Scientist: The target is Cu-Zn superoxide dismutase from teleost fish, with this sequence: MLSHLHRPMDFIWSVSTLGAVLVLLAGSQQWVSAHSDSVAPPEVSQYNGTLYATCRMKPSTTLPDDLPKVYGRVVFMQEYPQGKLRISLSLNGFPSGDGPQARAVHIHQYGDLSHGCDATGGHYNPHGADHPNHPGDFGNFEPRQGRITTQMESEATLFGNVSVIGRAVVIHEKMDDLGQGGDSGSLLHGNAGRRLGCCVIGISSADQWNRNQKLLARRLRI

The starting minibinder is: FDVNLEYAEDVINDLFQELRNRLGAAKSAADKAKVRRQRKQAERLEDSDFSEDEKKRRAREIHDQ

This is the structural model for those sequences.
Amino acid sequence: MLSHLHRPMDFIWSVSTLGAVLVLLAGSQQWVSAHSDSVAPPEVSQYNGTLYATCRMKPSTTLPDDLPKVYGRVVFMQEYPQGKLRISLSLNGFPSGDGPQARAVHIHQYGDLSHGCDATGGHYNPHGADHPNHPGDFGNFEPRQGRITTQMESEATLFGNVSVIGRAVVIHEKMDDLGQGGDSGSLLHGNAGRRLGCCVIGISSADQWNRNQKLLARRLRI
Amino acid sequence: FDVNLEYAEDVINDLFQELRNRLGAAKSAADKAKVRRQRKQAERLEDSDFSEDEKKRRAREIHDQ
């Protein structure tokens, strides 16, 4: 009837045990969070804190013949841990007619080219934001003489759990309405139309970035 | 036109862009006919079994006609 109910377990259960467990868990969670933000992936240590990626743009295999066939390259460079993602676009295949037609470029969720660009899914949205606030919502680009040759910075990253490595770059038929279209599609994908071309973002050597920087120097000296 | 792109496919695609631009700018039938011949040569080069270096060299030759 009696003494088993007064075991040391009852003292542990009452206050001090729960308090100690909560303190230890809170402390360890703070420690892990601080360390995970500062710890470089192993490949970054091998490359002196810089990571490169490349994306060889090709036309969608499901693209009708009457739409532009886009080729070229999108290359990436990022310094760990503080560098912004630098992105260089060298694309061609656009019409050379009367004035440029702006085209949207986005990062899509899947690097899946099994059905042209259709299997790449929607915009990569790791944070649950509305368009145009996705990490890969790069906006609109105007071709000149049928080429896009430009460099930008982005809040997307090659590092960590929200890395864009293995995702797809997609260039679209139309311009992105930047969330201003007044419909639900505007907040999802910006109403940019057909997917002209795509490529999967893969880790690369510095050579791809360096070659593209030389190309930029040749083309942008006006 | 950039013959220094890394792969022959890239060089050939840049040649096609250059030829599209030339066709759009051409003012005479003779100039248009020349560009159309160059485009057909580039199409054959694209489909050829030439090496990477040979394709780049021939793409430059087509460009410079």

Colleague: The structures and binding effects here are model predictions, so experiments might show otherwise.

Scientist: The first trial makes the binder edits D10H and D31T. How would you characterise the outcome?

Colleague: Predicted binding is greatly impaired. D10, in helix 1, forms salt bridges with target R56 and R73, while D31, in helix 2, has no lasting contact. The variant cannot be placed reliably on the target. Losing the bridges may matter, but neither edit is tested alone. The starting design remains the current lead.

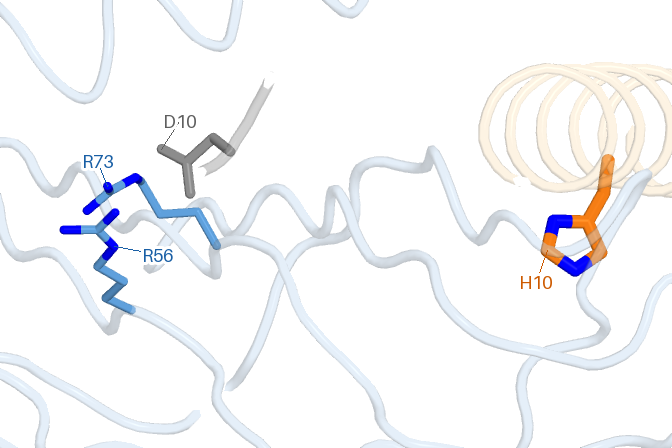
D10H beside target R56 and R73, with the old side chain gray, the new one orange and target residues blue. Only one of the repeated predictions is pictured each time, with dashes for its possible hydrogen bonds; a bond that most other predictions lack is treated as absent in the text.

Scientist: Does binding rise after R20Q?

Colleague: Yes, it is predicted to rise sharply. In helix 1, R20 only grazes target G93, F94 and S96, whereas Q20 rests against G93. The binder also shifts: L5 meets target R218, E6 leaves target Q208 and R211 for a salt bridge with K214, and Y7 moves from target R56 to R211. Shedding a positive charge may suit this arginine-rich surface. R20Q is carried forward.

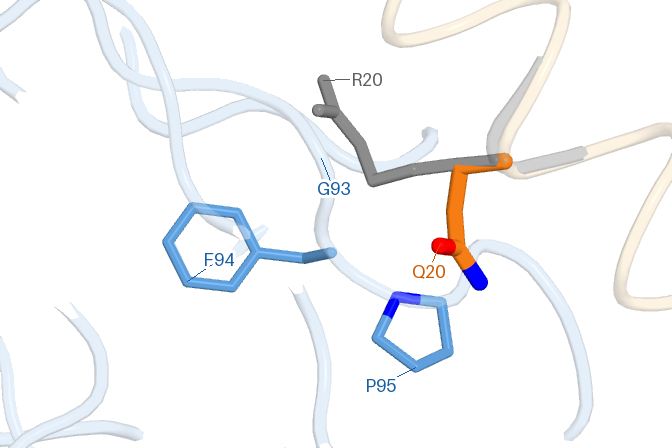
R20Q beside target G93, F94 and P95.

Scientist: What happens to affinity with D10E and F16G?

Colleague: Modelled affinity falls. Binder D10 now lies against target L215, as does its replacement. Further along helix 1, F16 leans on target Y71, but glycine only brushes target N92. The missing ring and glycine's flexibility are plausible causes, though D10E may contribute.

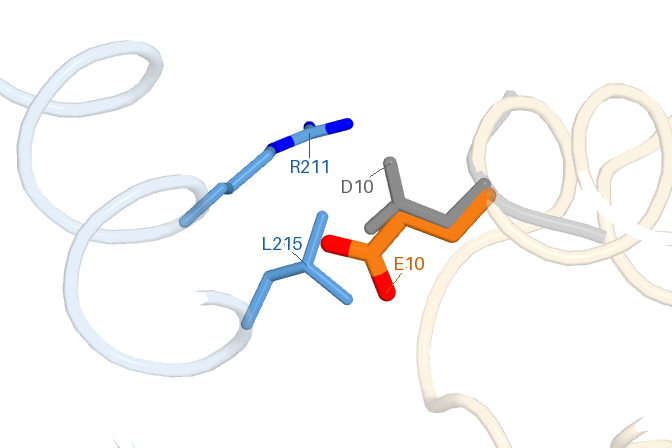
D10E beside target R211 and L215.

Scientist: What would you expect Y7H and Q20F to do to binding?

Colleague: I would expect them to weaken it greatly. Binder loop residue Y7 contacts target R211 and hydrogen-bonds to K214, and Q20 sits against target G93. The variant has no dependable placement, so its contacts cannot show which edit does the harm.

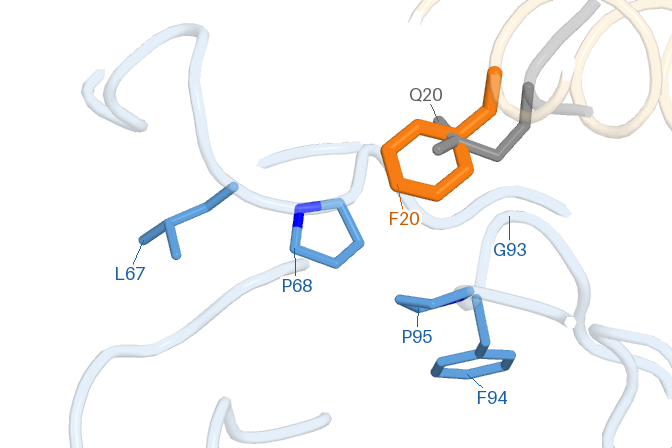
Q20F near target L67, P68, G93, F94 and P95.

Scientist: Is binding preserved with E6D and D10H?

Colleague: Preserved and improved, by prediction. The shorter D6 keeps the binder loop's salt bridge to target K214. H10 retains the contact with target L215 and adds R211, and the backbone of binder N4 gains a hydrogen bond to target R218. The histidine ring may offer more packing surface, although the credit belongs to the pair. D10H fares differently here than in the first trial, so context seems to matter. Both edits join R20Q in the current lead.

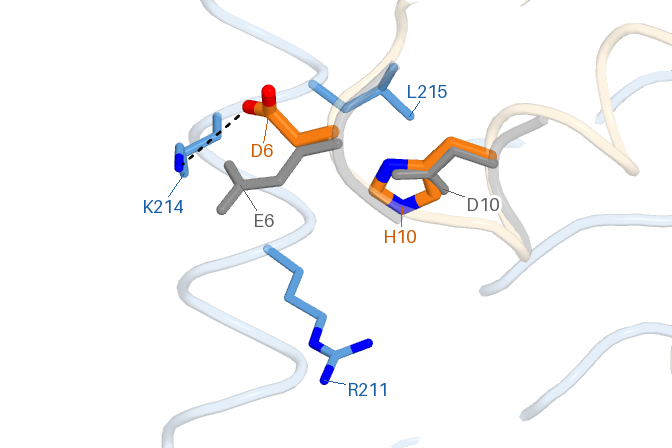
D10H and E6D beside target R211, K214 and L215.

Scientist: Characterise the outcome of E43L.

Colleague: Computed binding is severely impaired. E43, in helix 2, both touches target Y71 and hydrogen-bonds to it. Leucine still touches but cannot make that bond, and binder D47 loses its salt bridge to target R56. Hydrophobic contact alone seems insufficient here.

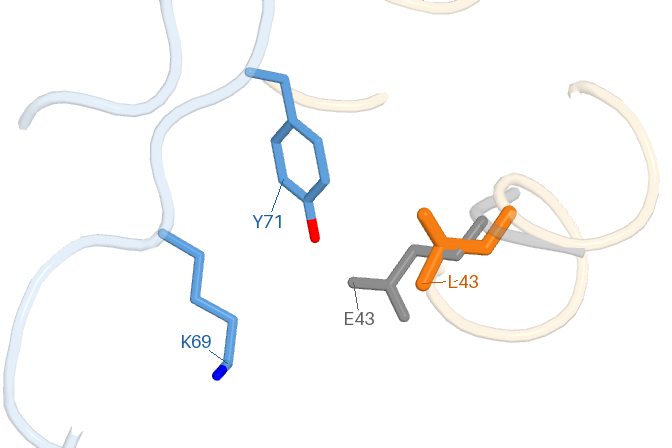
E43L beside target K69 and Y71.

Scientist: Does F16M raise binding?

Colleague: No, predicted binding falls. Both side chains lie against target Y71, and binder R39 is no longer close to the like charge of target K69, so the contacts don't explain the drop. Perhaps an aromatic ring fits the tyrosine better than a flexible chain.

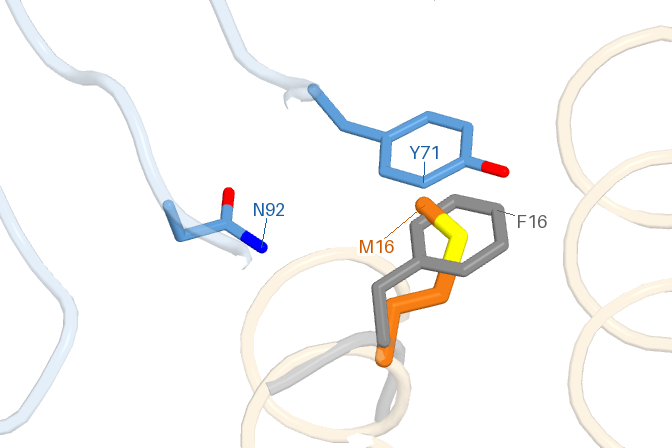
F16M beside target Y71 and N92.

Scientist: What happens to affinity when Q17R is introduced?

Colleague: It falls steeply in the model. Q17, in helix 1, hydrogen-bonds to the backbone of target G93 and F94 and nestles against G146. With arginine, no convincing bound arrangement emerges. This target loop probably needs the neutral amide, which can both donate and accept hydrogen bonds.

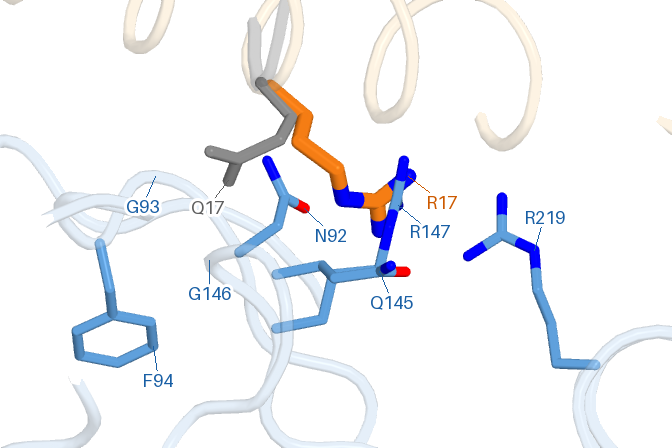
Q17R among target N92, G93, F94, G146 and R147.

Scientist: What would you expect from E9K with H10F?

Colleague: Much weaker binding is expected. In helix 1, E9 forms a salt bridge with target R73, and H10 lies against target R211 and L215. The variant's position is uncertain. Lysine could be repelled by that R73, but its effect cannot be separated from the phenylalanine's.

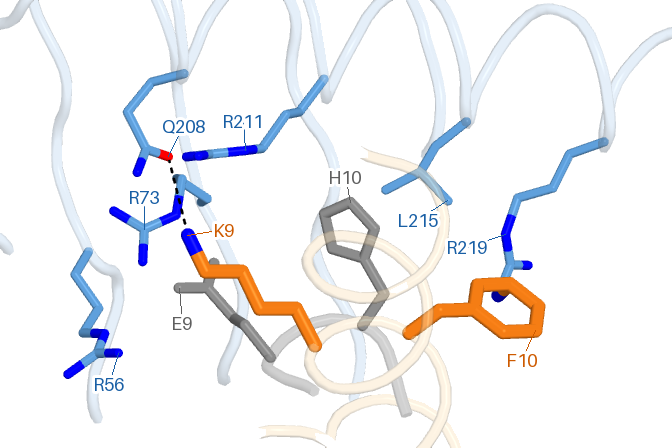
E9K and H10F near target R56, R73, R211 and L215.

Scientist: Is binding preserved with D14R and Q17L?

Colleague: No, predicted binding is greatly reduced, with no trustworthy placement. D14, in helix 1, pairs with target R147 and R219, which would tend to repel arginine. Leucine lacks the amide that binder Q17 offers the target backbone. Either edit could be responsible.

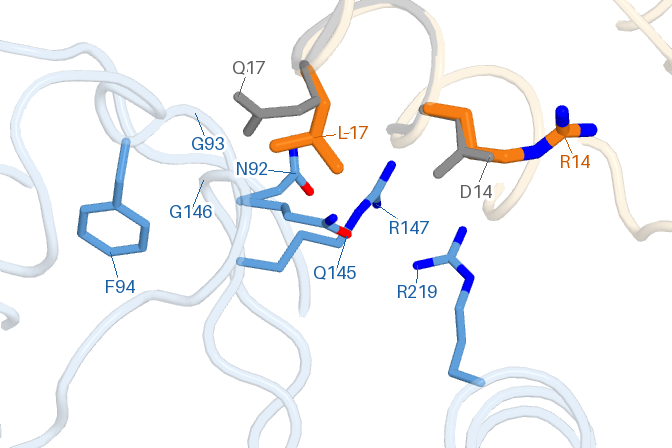
Q17L and D14R near target G93, F94, R147 and R219.

Scientist: How would you characterise Y7D?

Colleague: Modelled binding is strongly impaired. Tyrosine rests on target R211, which aspartate hardly reaches. Binder D6 gains a salt bridge to target R218, but D2 and N4 lose their bonds to it, and L5 comes off target L215. The ring may hold the binder loop in position, which a complementary charge apparently cannot do.

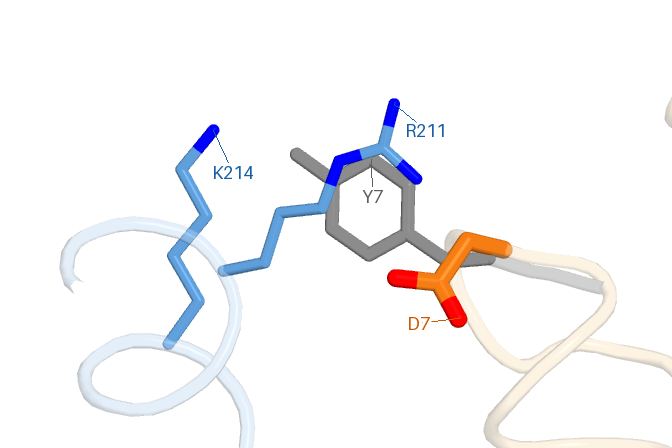
Y7D beside target R211 and K214.

Scientist: Does binding rise after N13D?

Colleague: No, it is predicted to fall. In helix 1, the backbone of N13 hydrogen-bonds to target N92. D13 instead pairs with target R73, while binder E9 and E46 gain salt bridges to target R211 and R73, respectively. The contacts don't readily explain the decline, but extra salt bridges are no guarantee of improvement.

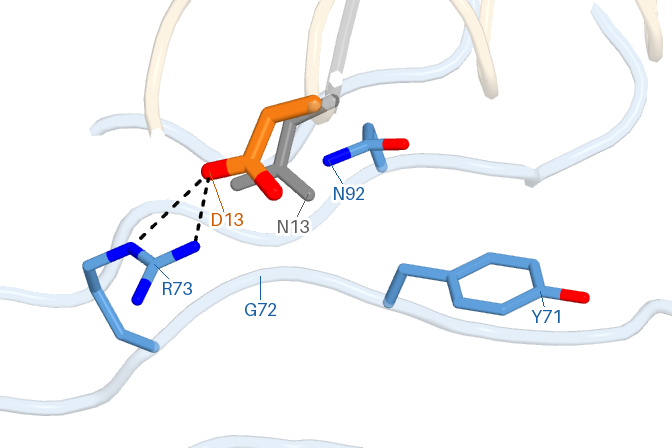
N13D beside target Y71, G72, R73 and N92.

Scientist: What happens to affinity with N13Y and R39E?

Colleague: Computed affinity drops sharply. Y13 keeps the backbone bond to target N92, adds a hydrogen bond to the L91 backbone, and spreads over neighbours including G72, S90 and L215. In helix 2, R39E trades like-charge proximity to target K69 for a salt bridge, but gives up packing against target Y71. Binder R36 and K40 now approach that K69, and N4 and L5 lose contacts with target R218 and L215, respectively. These costs may outweigh the gains, though neither edit is isolated.

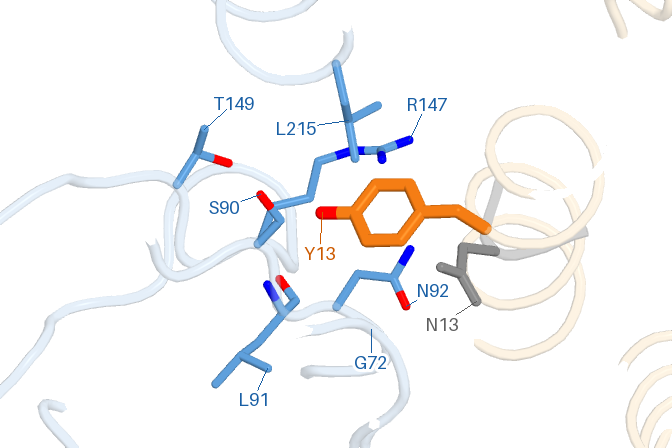
N13Y among target G72, S90, L91, N92 and L215.

Scientist: What would H10D with Q17L do to binding, if anything?

Colleague: The prediction is a large weakening. D10 keeps target L215 but loses R211. L17 touches target N92, G93, G146 and R147, yet the hydrogen bonds to the target backbone vanish, and binder E43 stops packing against target Y71. This fits a need for glutamine at binder position 17, although H10D may share the blame.

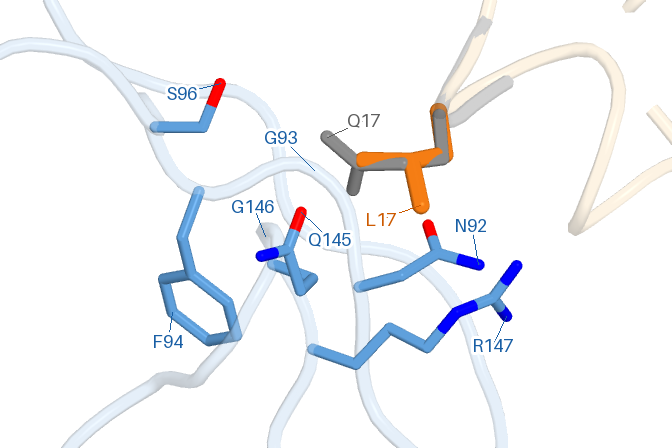
Q17L among target N92, G93, F94, G146 and R147.

Scientist: Is binding preserved with L5M and E43V?

Colleague: No, it is much reduced in the model. Binder L5 sits against target L215 and R218, which methionine only skims. V43 scarcely reaches target Y71 and cannot replace glutamate's hydrogen bond. As with E43L, binder D47 loses its bridge to target R56, so E43V is suspect, while the cost of L5M is unclear.

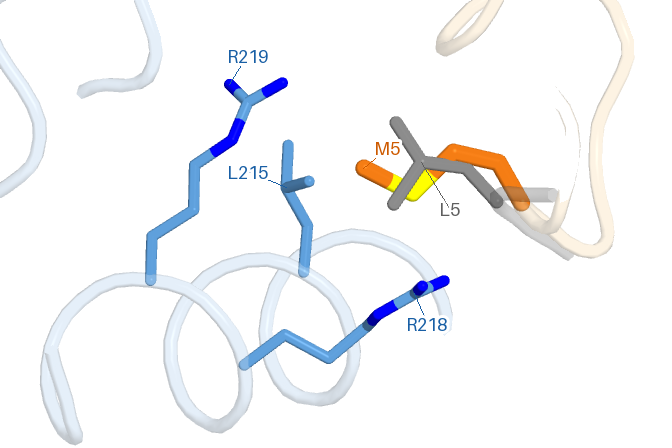
L5M beside target L215, R218 and R219.

Scientist: Characterise the outcome of Y7G.

Colleague: Predicted binding is heavily impaired. Glycine gives up the contact with target R211 and finds no steady replacement. Binder D6 again pairs with target R218, while D2, N4 and L5 lose hold of it. Together with Y7D, this suggests that the tyrosine organises the loop.

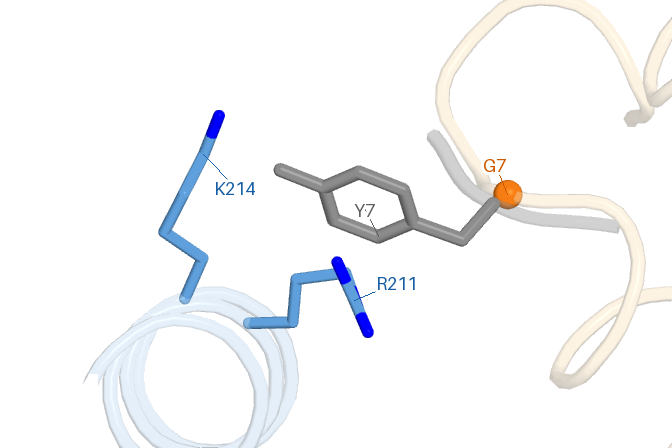
Y7G beside target R211 and K214.

Scientist: Which design is best overall?

Colleague: The current lead, carrying E6D, D10H and R20Q. It is predicted to bind far better than the start, with a confidently modelled interface. Its sequence is: FDVNLDYAEHVINDLFQELQNRLGAAKSAADKAKVRRQRKQAERLEDSDFSEDEKKRRAREIHDQ

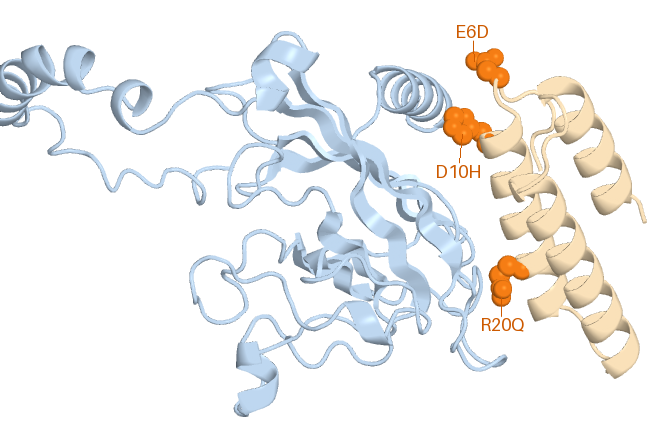
The final complex, with the target pale blue, the binder pale orange, and the E6D, D10H and R20Q side chains as orange spheres.

Scientist: What does this target want from a binder?

Colleague: The predictions favor well-placed acids facing its basic residues: binder D2 at target R218, D6 at K214, E9 at R73, D14 at R147 and R219, and D47 at R56 and K58. They favor neutral glutamines at binder positions 17 and 20 beside the target's G93 loop. Target Y71 is best served by aromatic F16 and hydrogen-bonding E43, while binder L5, Y7 and H10 cover the target helix from R211 to R218. Single edits support Y7, F16, Q17, Q20 and E43 most directly, along with asparagine over aspartate at 13.

The predictions argue against arginine at binder positions 17 and 20, removing the rings at 7 and 16, and hydrophobic replacements at 43. Paired edits also caution against leucine at 17 and charge reversals at 9 and 14. Added contacts seem to help little when they displace existing hydrogen bonds or loosen the binder's loop.